# Nanobody designs against a Wolbachia ankyrin repeat domain-containing protein

Target sequence: MNRFVTPQYFYRLINFRDQSSESTLLHQAVISNNTDAIEALLKYGANPLLKNKEGNIPLDLAQGNAREALIQSMKDQAQSKKKKVLDVIV

Starting nanobody, numbered sequentially rather than by an antibody scheme: QVQLQESGGGLEQAGDSLRLSCAASGLTSSIYFMGWFRQAPGKEREFVAYIFSPFGGTYYTNSVKGRFTISRDNAKNTVYLQMNSLKPEDTAVYYCARFDFLDRGGEPERKEYWGQGTQVTVSS

All structures and outcomes here are predicted rather than measured, and real binding may differ.

## Design 1: F to L at position 101, R to Y at 110, E to D at 112

This design ranks worse than the starting nanobody, which remains the template. In CDR3, the smaller L101 loses target I14 and A40. Y110 and D112 engage target R3 but give up hydrogen bonds to the V5 backbone, and Y110 no longer touches target Y44.

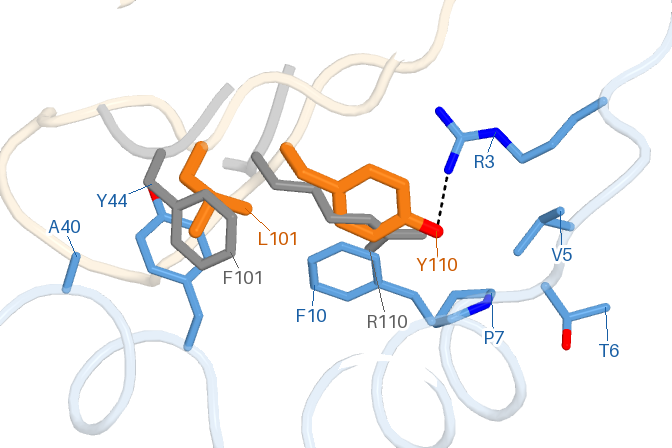
Changes at 101 (F to L) and 110 (R to Y), old side chains gray and new orange, with target R3, F10 and Y44 blue. In every panel, a dashed line is a polar contact in that particular model; the text follows the consensus of the predictions, so the two can differ.

## Design 2: I to R at position 31, L to M at 102

The pair is predicted to weaken binding. R31 in CDR1 forms a salt bridge with target D36, and M102 keeps the backbone hydrogen bond to target Y44. Contacts lost at binder F37, F47 and F101 may outweigh the new bridge.

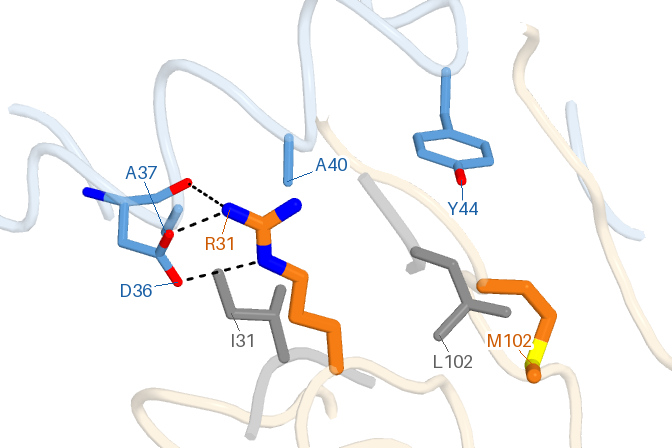
Changes at 31 (I to R) and 102 (L to M), with target D36 and Y44.

## Design 3: Y to H at position 50, P to V at 54, L to K at 102

These changes are predicted to destabilize the complex. In CDR2, H50 loses tyrosine's hydrogen bond to the target L13 backbone and its contact with L25, probably because histidine is shorter. V54 gains packing against target N34 and A37, while K102 preserves the backbone bond to target Y44.

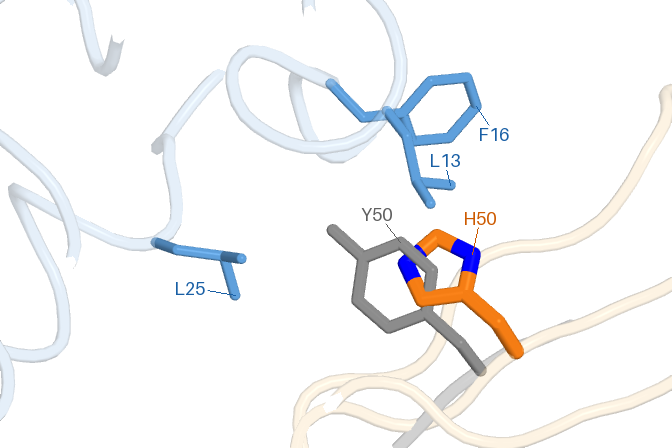
Y to H at position 50, with target L13, F16 and L25.

## Design 4: F to L at position 99, P to Y at 108

The result ranks worse. Y108 spreads across the target helix from D36 to Y44, adding hydrogen bonds, but L99 loses target V5, and binder F37, F47 and F55 also shed contacts. The local gain may come at the expense of overall fit.

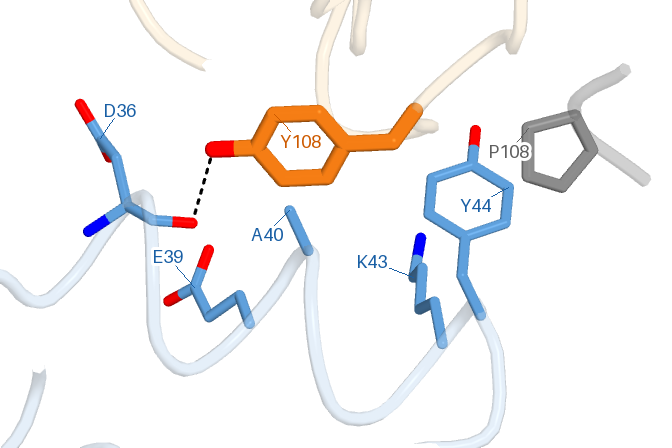
P to Y at position 108, old binder overlaid on the new pose, with target D36, K43 and Y44.

## Design 5: F to P at position 33, F to L at 55

This design is predicted to bind far worse, and no reliable pose emerges. The template's F33 rests against hydrophobic target residues F10, L13, I14 and L25. Proline removes that ring and may distort the CDR1 backbone.

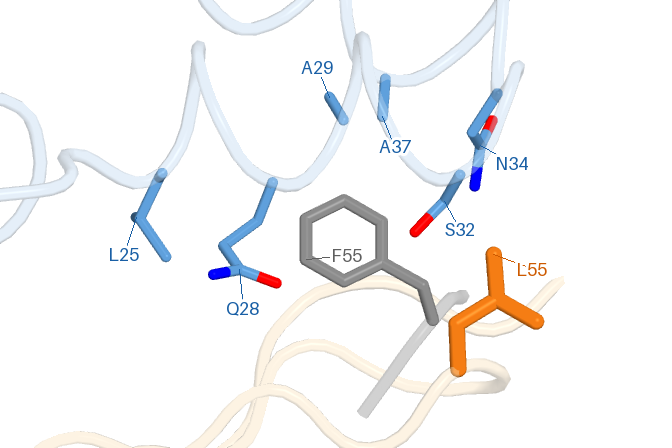
F to L at position 55, with target L25, Q28 and A29.

## Design 6: F to L at position 55, F to M at 101, P to L at 108

The combination is predicted to be neutral, and the template stays. L55 trades target L25 and A37 for N34, M101 keeps only target Y44, and L108 only target K43. The contacts do not explain this tolerance, which suggests proline was the main problem in design 5.

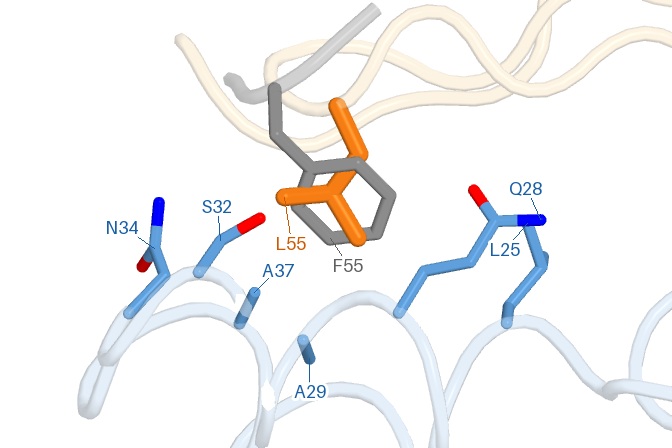
F to L at position 55, with target Q28, A29 and N34.

## Design 7: F to S at position 52, E to D at 112

Binding is predicted to weaken. Small, polar S52 cannot reproduce the ring's packing against target L25 and L41, and the shorter D112 loses the hydrogen bond to the target V5 backbone. Either loss could contribute.

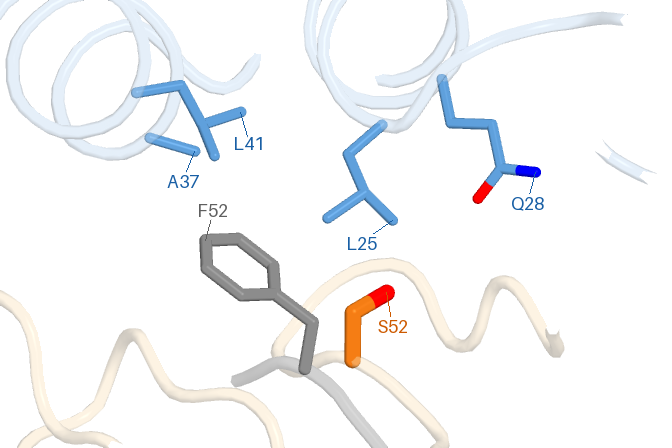
F to S at position 52, with target L25 and L41.

## Design 8: F to P at position 33, E to D at 112

This pair ranks far worse. The binder cannot be placed with confidence, so its contacts are uncertain, but the parallel with design 5 again points toward proline.

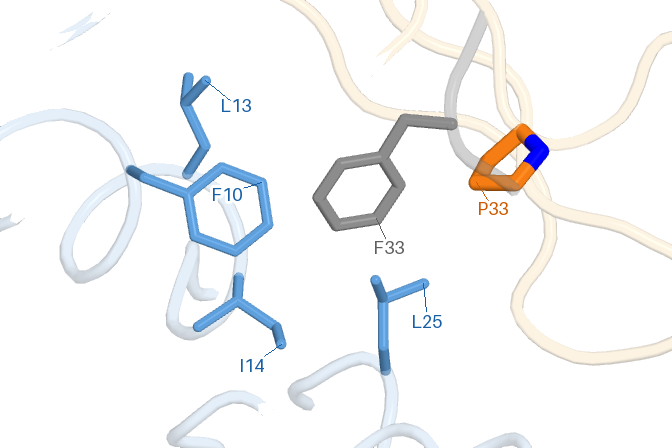
F to P at position 33, overlaid on the template's pose, with target F10, L13 and I14.

## Design 9: F to Y at positions 33 and 52, P to D at 108

Together these are predicted to be strongly deleterious, leaving no dependable pose. Both phenylalanines face hydrophobic target residues in the template, where added hydroxyls may be costly to bury. The new charge at 108 could also matter.

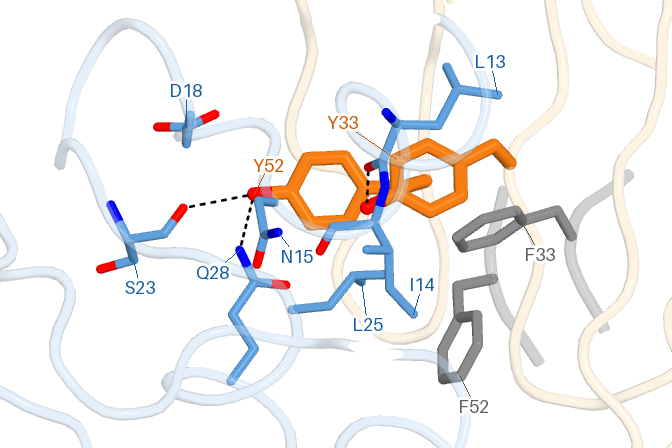
F to Y at positions 33 and 52, with target L13, I14 and L25.

## Design 10: F to V at position 33, F to W at 55, R to L at 110

The changes are predicted to destabilize the complex greatly. V33 only grazes target L13, and W55, perhaps too bulky, only brushes target N34 and A37. L110 retains target F10 but loses Y44 and the bond to the V5 backbone.

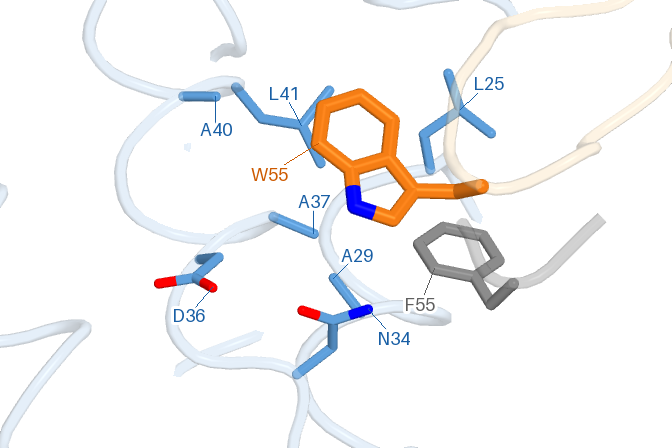
F to W at position 55, with target L25, N34 and A37.

## Design 11: F to G at position 55, E to D at 112

This design is predicted to bind worse. Neither new residue holds a lasting target contact. Glycine has no side chain to cover target L25, Q28, A29 and A37, whereas leucine in design 6 keeps part of that patch.

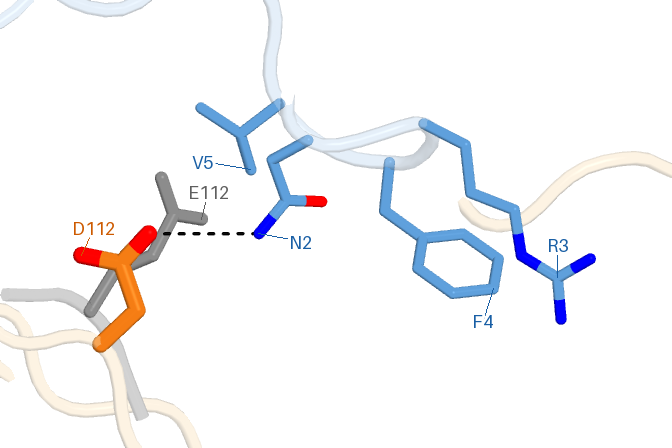
E to D at position 112, with target R3, F4 and V5.

## Design 12: F to L at position 99, D to S at 103

The pair is predicted to be deleterious. L99 again keeps target F10 while losing V5, and uncharged S103 gives up the salt bridge to target K43. Both designs with L99 rank worse, though neither isolates it.

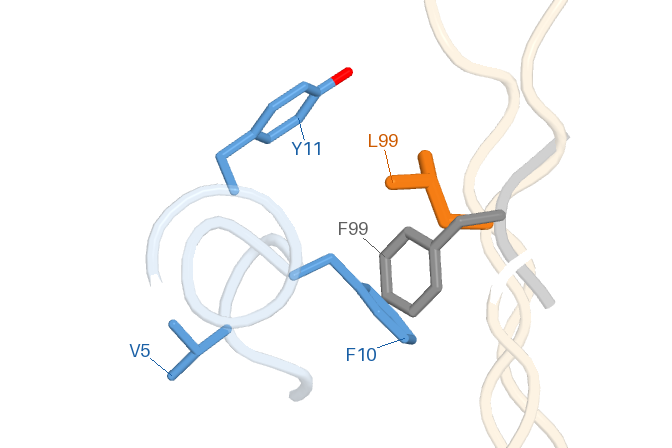
F to L at position 99, with target V5 and F10.

## Design 13: Y to K at position 59, R to F at 110

These changes are predicted to strengthen binding, and the design becomes the template. K59 in CDR2 retains packing against target F16 and L25 and adds a salt bridge to D18, a good use of lysine's long stem and charged tip. F110 lies against target V5 and F10, with a backbone hydrogen bond to target R3. Either change could drive the gain.

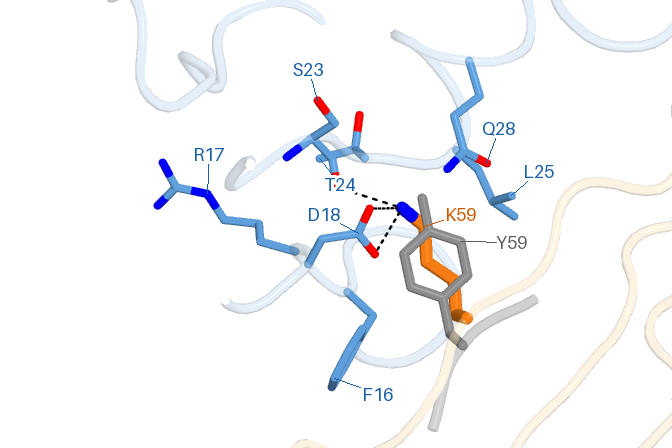
Y to K at position 59, with target F16, D18 and L25.

## Design 14: G to F at position 57, E to Y at 107, K to Q at 111

This design ranks better than the new template, and all three changes carry forward. Where glycine hardly reaches the target, F57 covers helical residues Q28, A29 and S32, a plausible source of the gain. Y107 replaces a salt bridge to target K84 with packing, and position 111 has no persistent contact before or after.

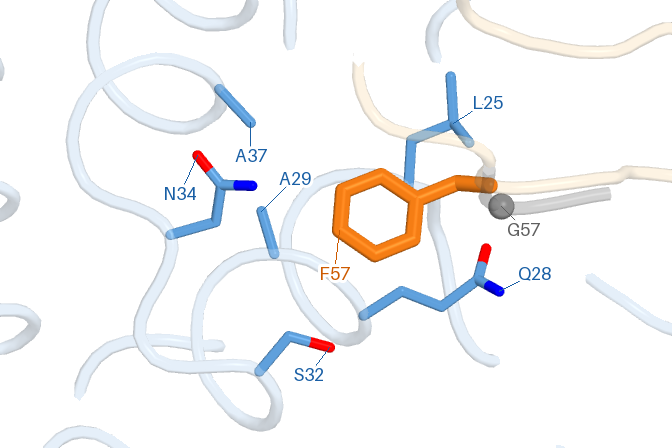
G to F at position 57, with target Q28, A29 and S32.

## Design 15: F to I at position 33, E to D at 112

The pair is predicted to stabilize the complex and joins the template. I33 gives up the ring's hydrophobic contacts and only skims target I14. D112 loses the salt bridge that E112 now makes with target R3, but keeps hydrogen bonds to the F4 and V5 backbone and adds packing against F4. These contacts do not readily explain the improvement.

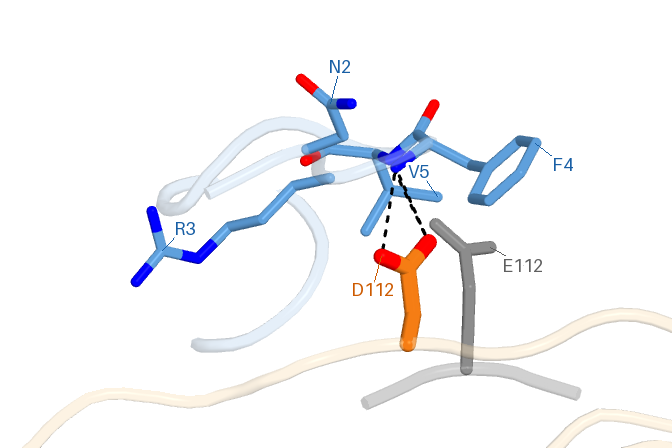
E to D at position 112, with target R3, F4 and V5.

## Design 16: F to I at position 57, D to F at 103, D to M at 112

This design is predicted to bind far worse than the template. I57 touches target L25 and Q28 but leaves A29 and S32. F103 exchanges the salt bridge with target K43 for packing against D36 and A40. M112 still contacts target R3 and V5 but loses the bonds to the F4 and V5 backbone. Binder R45 also approaches target R3, possibly adding repulsion.

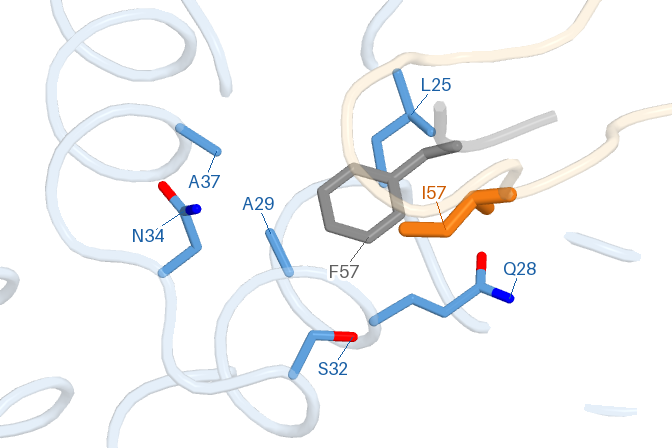
F to I at position 57, with target L25, Q28 and S32.

## The overall best and what the predictions favor

Design 15 is the best, ranking far better than the start with a confidently predicted interface. It combines I33, F57, K59, Y107, F110, Q111 and D112.

Final sequence: QVQLQESGGGLEQAGDSLRLSCAASGLTSSIYIMGWFRQAPGKEREFVAYIFSPFGFTKYTNSVKGRFTISRDNAKNTVYLQMNSLKPEDTAVYYCARFDFLDRGGYPEFQDYWGQGTQVTVSS

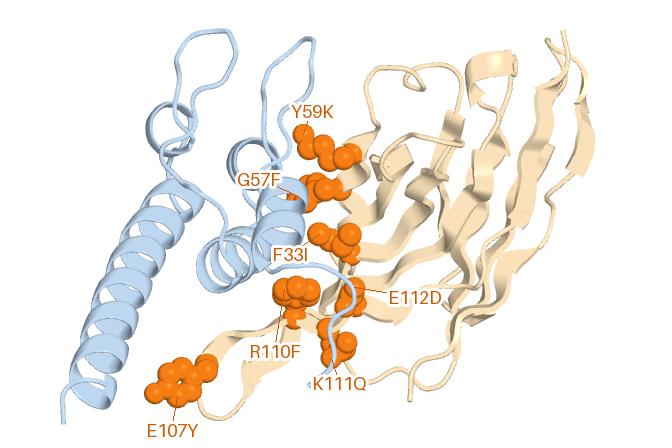
The final complex, target pale blue and binder pale orange, with changed side chains as orange spheres.

The predictions favor broad hydrophobic coverage of the target's helices. Binder Y50, F52, F55 and F57 cover the region around target L25, A29 and A37, while F99, F101 and F110 gather around target F10. Framework F37, F47 and W114 extend this surface.

They also favor matched polar contacts: binder lysine at 59 for target D18, aspartate at 103 for target K43, and an acidic side chain at 112 for the target's N-terminal backbone. Context appears to matter, since D112 reaches that backbone only in the later template.

Designs fare worse with small residues at 52 or 55, histidine at 50, leucine at 99, or hydrophobic replacements at 103 and 112. Position 33 accepts isoleucine in the later template, whereas earlier designs with proline, tyrosine or valine rank far worse. Because every design combines changes, these preferences remain inferences.